Q: How does a small helical binder fit a site where oily and aromatic side chains lie among arginines and acidic groups? The target is the biphenyl 2,3-dioxygenase beta subunit.

Its sequence: MTKDQLLALDAKGKHVDIETFFSIQQYINKEAYLLNNEKLDEWYNSLEEDLIYWAPLRENILRRNRTPEITTFRVPLFEESKDSIAMRLRRNDSGMCWTEDPPTRQVTAISNLEVFHTDKVDEFEVHTVFTLYRSRFERDDSTLMGRRKDIWRKVGNDYRLSGRLILLQQSTLLTKNLNVFM

The starting 70-residue minibinder: HEELERILEALYQILNALRNIDEDIEFAIGKNRGSNGEIVRRLESLLDAVEDLMDETIQLMIEYQRRLNQ

A: It has to cover nonpolar surface without burying charges that lack partners. All structures and binding effects here are computed rather than measured. Each round alters the template, the best design so far.

Q: What do Leu15Tyr and Lys31Arg do in the binder's first helix?

A: Predicted binding is unchanged, so the template stays. Tyr15 rests against target Leu77, which leucine only grazed, while Arg31 gives up a faint contact with target Trp98.

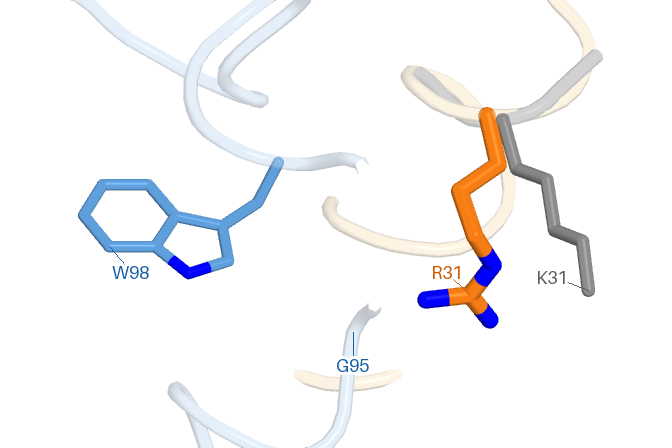
Lys31Arg with target Gly95 and Trp98, showing the old side chain in gray, the new in orange and target residues in blue. In every panel, a dashed line is a polar contact in that particular model; the text goes by what most predictions agree on, which may be fewer bonds.

Q: And Asn20Ser in that helix, with Arg33Lys in the loop?

A: There is no predicted change, and neither is kept. Ser20 still hydrogen-bonds to target Arg91 but lacks asparagine's packing there, and Lys33 loses the contact with target Phe137.

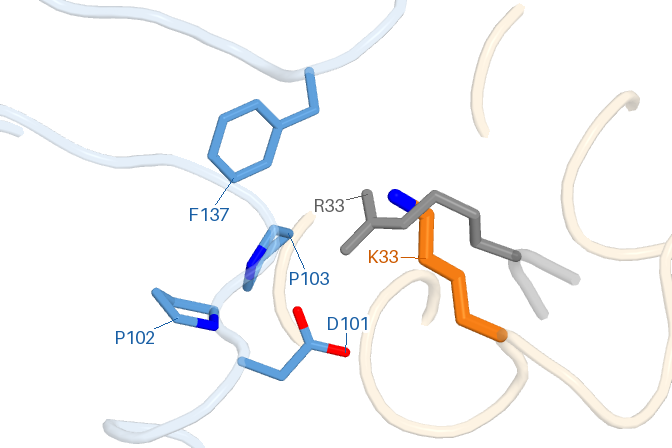
Arg33Lys with target Asp101, Pro102, Pro103 and Phe137.

Q: What about Glu5Lys, early in the first helix?

A: It is a predicted gain and enters the template. Glutamate had no steady partner, whereas lysine lies against target Phe73, perhaps because its long, positively tipped chain suits an aromatic ring. Binder Gln65 and Arg66 also gain packing against target Glu59.

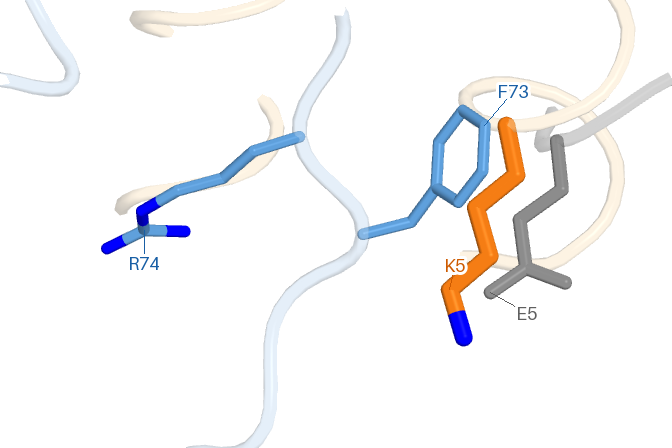
Glu5Lys with target Phe73 and Arg74.

Q: How does Ser35Lys fare in the loop?

A: Expected affinity stays level, so serine remains. Neither side chain makes lasting contact with the target.

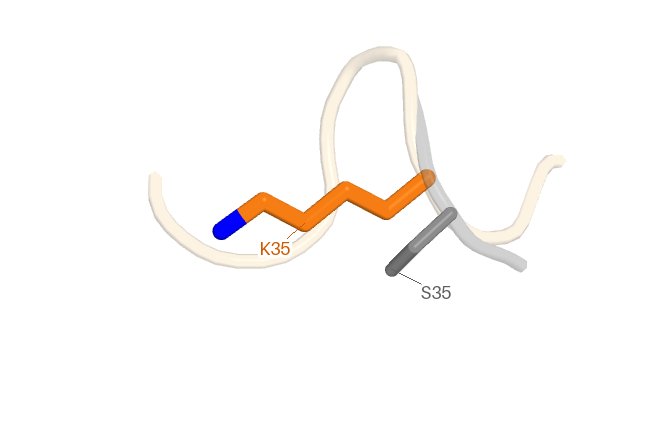
Ser35Lys, with no target residue close enough to draw.

Q: And Gln65Leu, late in the second helix?

A: Predicted binding is about the same, and glutamine stays. Both residues fit against target Leu57, Glu59 and Asn60, suggesting that the amide is dispensable in this template. Binder Tyr12 loses its contact with target Val75.

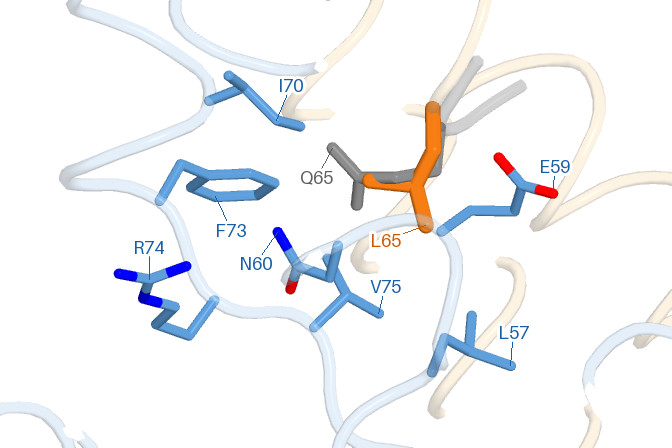
Gln65Leu with target residues including Leu57, Glu59 and Asn60.

Q: What follows from Leu15Ala and Phe27Thr in the first helix?

A: The pair is expected to reduce affinity and is dropped. Ala15 loses light contacts with target Leu77 and Leu178, and Thr27 hardly reaches target Trp98, where the phenyl ring rested. The binder shifts, breaking its Asp48 salt bridge to target Arg139. Lost nonpolar bulk is a plausible cause, though this round cannot separate the replacements.

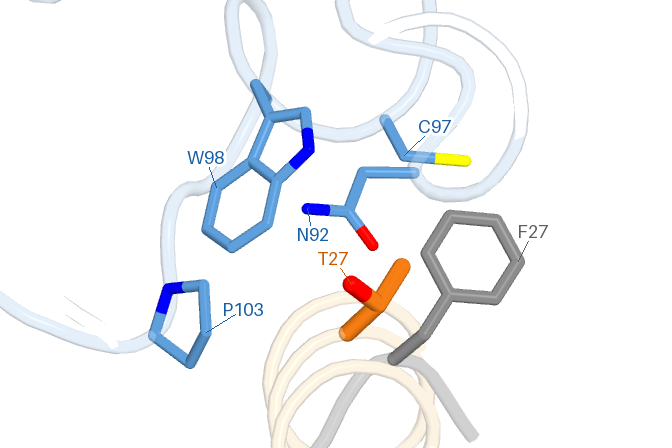
Phe27Thr with target Asn92, Cys97, Trp98 and Pro103.

Q: What does Arg19Lys do in the same helix?

A: It leaves predicted binding unchanged, so arginine stays. Arginine forms a salt bridge with target Glu80 and a hydrogen bond to the target's Leu178 backbone, but sits near the like charge of target Arg88. Lysine trades these for a bond to the target's Leu77 backbone and still leans on Leu178. The effects may cancel.

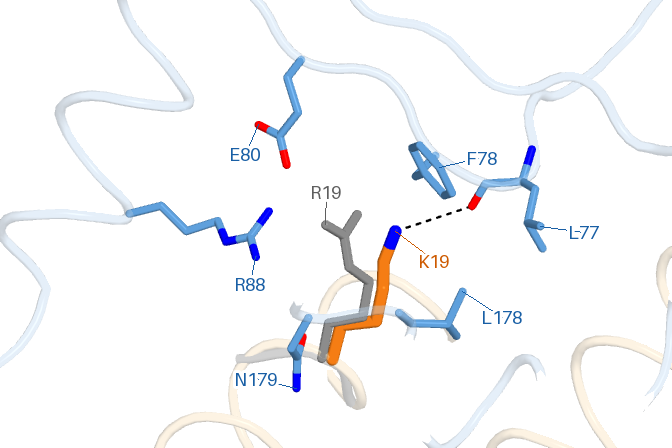
Arg19Lys with target residues including Leu77, Glu80, Arg88 and Leu178.

Q: And Asp55Asn in the second helix?

A: Predicted binding is improved, making this the template. Aspartate sat against target Thr175, which asparagine only brushes, so the contacts do not explain the result. A neutral amide may simply be easier to shield from water than a carboxylate.

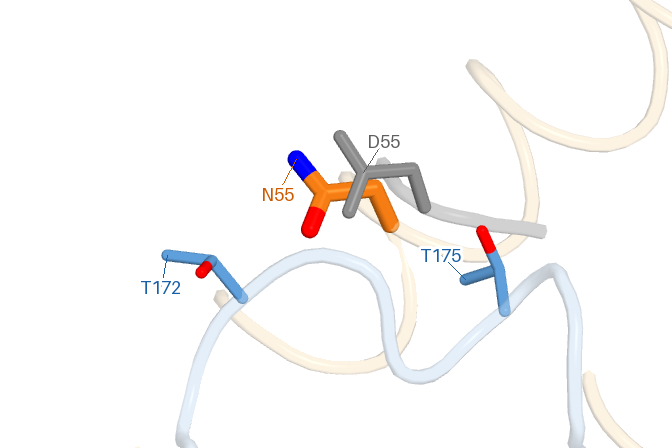
Asp55Asn with target Thr172 and Thr175.

Q: What about Glu9Leu with Glu23Gln, both in the first helix?

A: This design is expected to be a stronger binder, and both carry forward. Leu9 loses glutamate's contact with target Phe73. Gln23 gives up salt bridges to target Arg88 and Arg91, instead hydrogen-bonding to the side chain and backbone of Arg88 while keeping a bond to target Asn92. An amide both donates and accepts hydrogen bonds, which may suit this spot, but either replacement could be responsible.

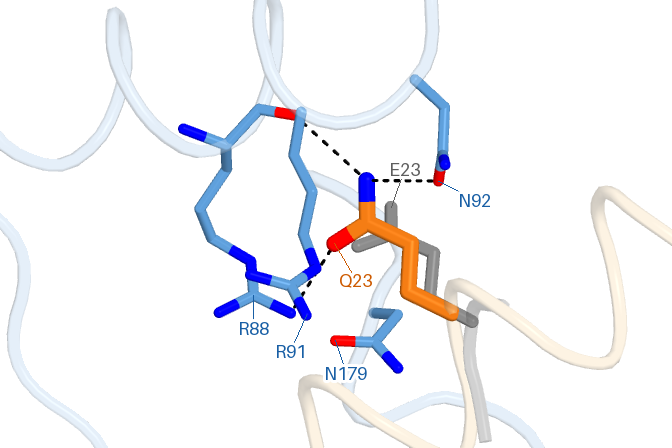
Glu23Gln with target Arg88, Arg91, Asn92 and Asn179.

Q: Suppose Ser35Lys returns in the loop, with Glu44Met in the second helix?

A: Together they give a predicted gain and join the template. Lys35 still has no steady partner. Met44 keeps glutamate's packing against target Arg139 and adds target Phe137, a natural neighbor for a flexible nonpolar chain. Binder Arg33 also gains a salt bridge to target Asp101. Since Ser35Lys alone made no difference earlier, methionine is the likelier contributor.

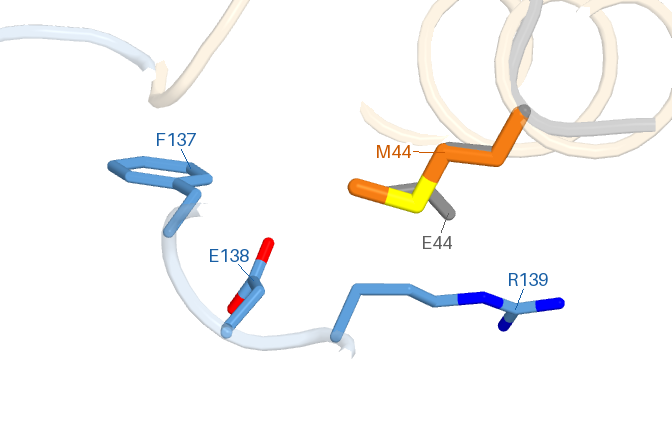
Glu44Met with target Phe137, Glu138 and Arg139.

Q: How does Asp24Tyr fare in the first helix?

A: Predicted binding is reduced, so aspartate stays. Its salt bridge to target Arg91 and hydrogen bond to target Asn92 give way to a ring lying against Arg91. That packing apparently cannot make up for the polar pairing.

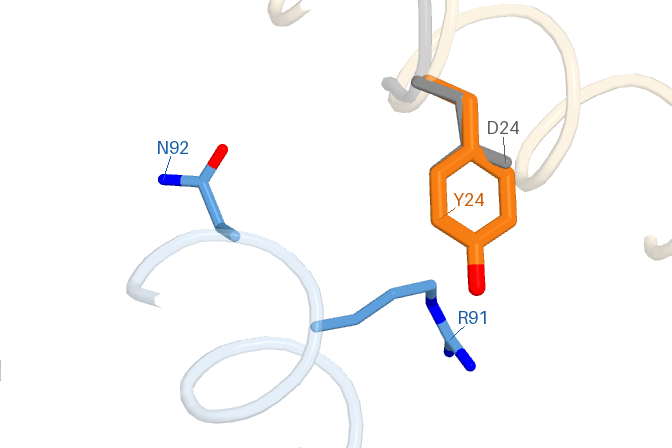
Asp24Tyr with target Arg91 and Asn92.

Q: And Arg33Tyr in the loop, with Met44Leu in the second helix?

A: Expected affinity holds steady, and neither is adopted. Tyr33 exchanges arginine's bonds to target Asp101 for packing and a backbone hydrogen bond at target Phe137. Leu44 keeps target Arg139 but loses Phe137, so one position may be covering for the other.

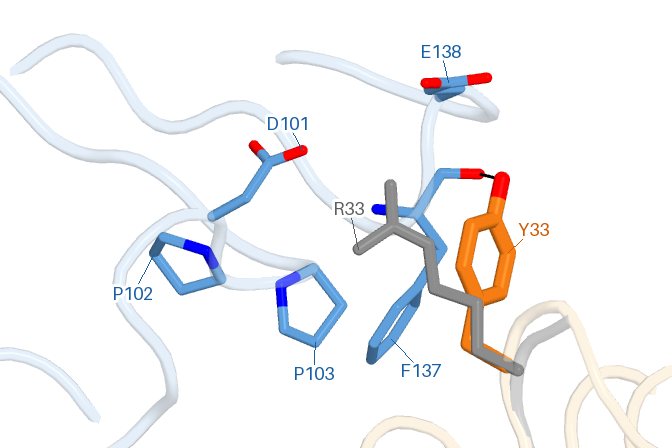
Arg33Tyr with target residues including Asp101 and Phe137.

Q: What does Arg19Trp do in the first helix?

A: It brings a large predicted loss and is discarded. Tryptophan lies against target Arg88 and Leu178 and hydrogen-bonds to target Asn179, but the bonds to target Glu80 and the Leu178 backbone disappear. Lysine also lacked those bonds without penalty, so the rigid bulk or the missing positive charge is the likelier cause.

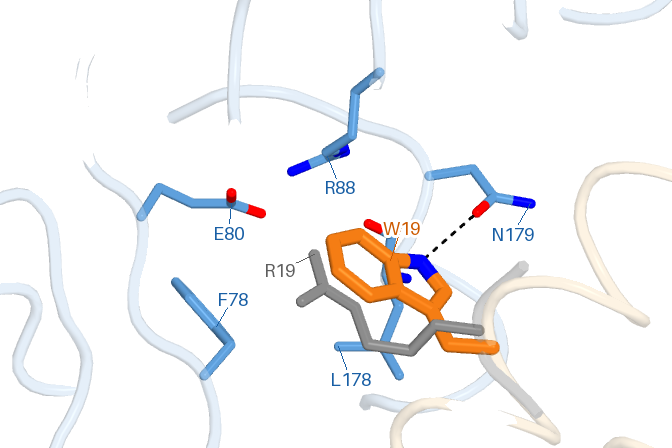
Arg19Trp with target residues including Glu80, Arg88, Leu178 and Asn179.

Q: What about Tyr12Gln in the first helix and Glu51Trp in the second?

A: The result is expected to be a much weaker binder, and the template stands. Tyrosine covered target Val75 and Pro76, which glutamine only skims. Trp51 rests on target Arg136, Thr175 and Lys176 but forfeits glutamate's salt bridge to Arg136. Lost nonpolar cover, lost charge pairing or both could account for it.

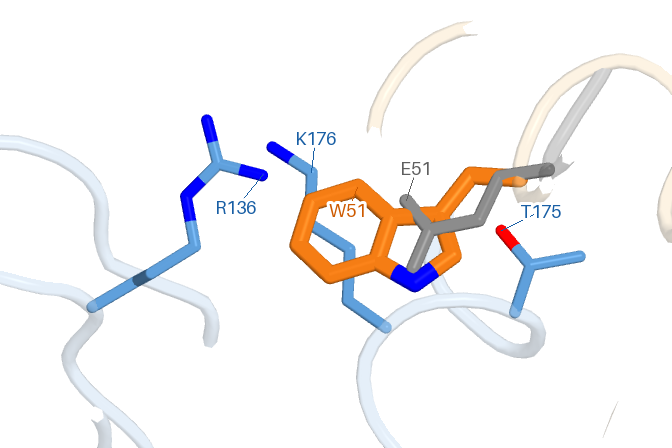
Glu51Trp with target Arg136, Thr175 and Lys176.

Q: And Leu8Tyr with Lys31Trp, both in the first helix?

A: Predicted binding is sharply reduced, so neither is kept. Leucine nestled against target Phe73 and Val75; tyrosine keeps Val75 but leaves Phe73 for target Leu57 and a hydrogen bond to the target's Pro76 backbone. Trp31 meets target Met96 instead of Trp98. Binder Tyr12 and Met61 also lose packing, hinting that added bulk disturbs neighbors, though neither replacement is isolated.

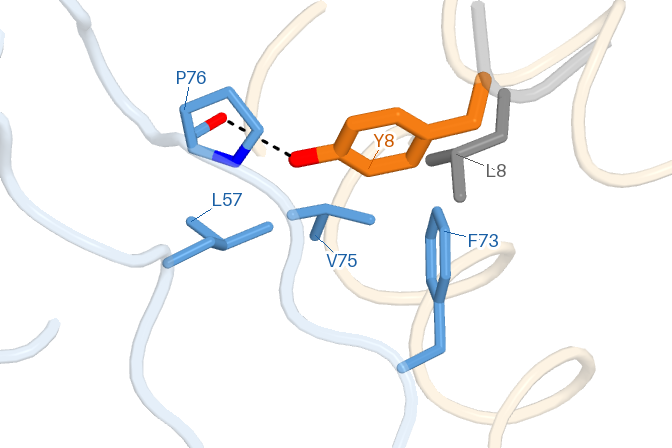
Leu8Tyr with target Leu57, Phe73, Val75 and Pro76.

Q: How does Phe27Met fare in that helix?

A: It is a predicted loss, and phenylalanine stays. Methionine keeps the contact with target Asn92 but not target Trp98. Threonine also drew away from Trp98, so both rounds fit the idea that an aromatic ring here suits the target's indole.

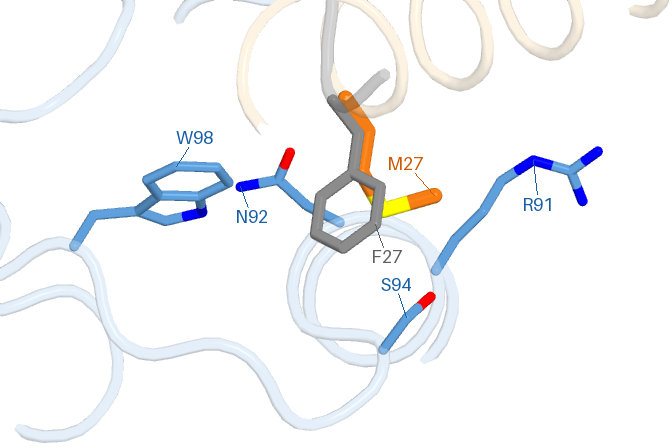
Phe27Met with target Arg91, Asn92, Ser94 and Trp98.

Q: Which design comes out best overall?

A: The one carrying Glu5Lys, Glu9Leu, Glu23Gln, Ser35Lys, Glu44Met and Asp55Asn. Its predicted binding is far better than the start's, and its interface is modelled with confidence.

Its sequence: HEELKRILLALYQILNALRNIDQDIEFAIGKNRGKNGEIVRRLMSLLDAVEDLMNETIQLMIEYQRRLNQ

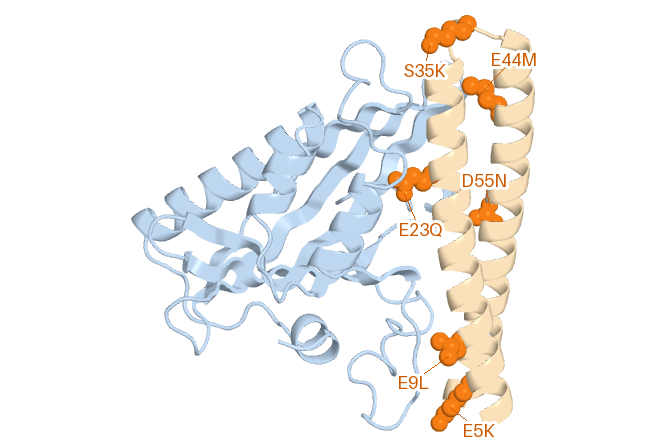
The whole final complex, with the target pale blue, the binder pale orange and side chains that differ from the start as orange spheres.

Q: So what does this target want from a binder?

A: The predictions favor close packing over target Phe73, Val75 and Pro76, supplied by binder Lys5, Leu8 and Tyr12, and an aromatic ring at binder position 27 against target Trp98. They also appear to favor nonpolar cover for target Phe137, here from binder Met44.

Among polar groups, the favored design pairs binder Asp24 with target Arg91, and sets binder Glu26, Asp48 and Glu51 against the target's Arg134, Arg136 and Arg139 cluster, though only Asp24 is varied alone. Acids are not preferred everywhere: a neutral amide does better at binder position 55, and possibly at 23. Binder position 19 suits a flexible, positive side chain, while 35 and 65 tolerate the replacements tried.

The predictions argue against tryptophan at 19, tyrosine at 24 and removing the ring at 27, and against the pairs Tyr12Gln with Glu51Trp and Leu8Tyr with Lys31Trp. On this surface, a large new ring can make contacts of its own while predicted affinity still falls.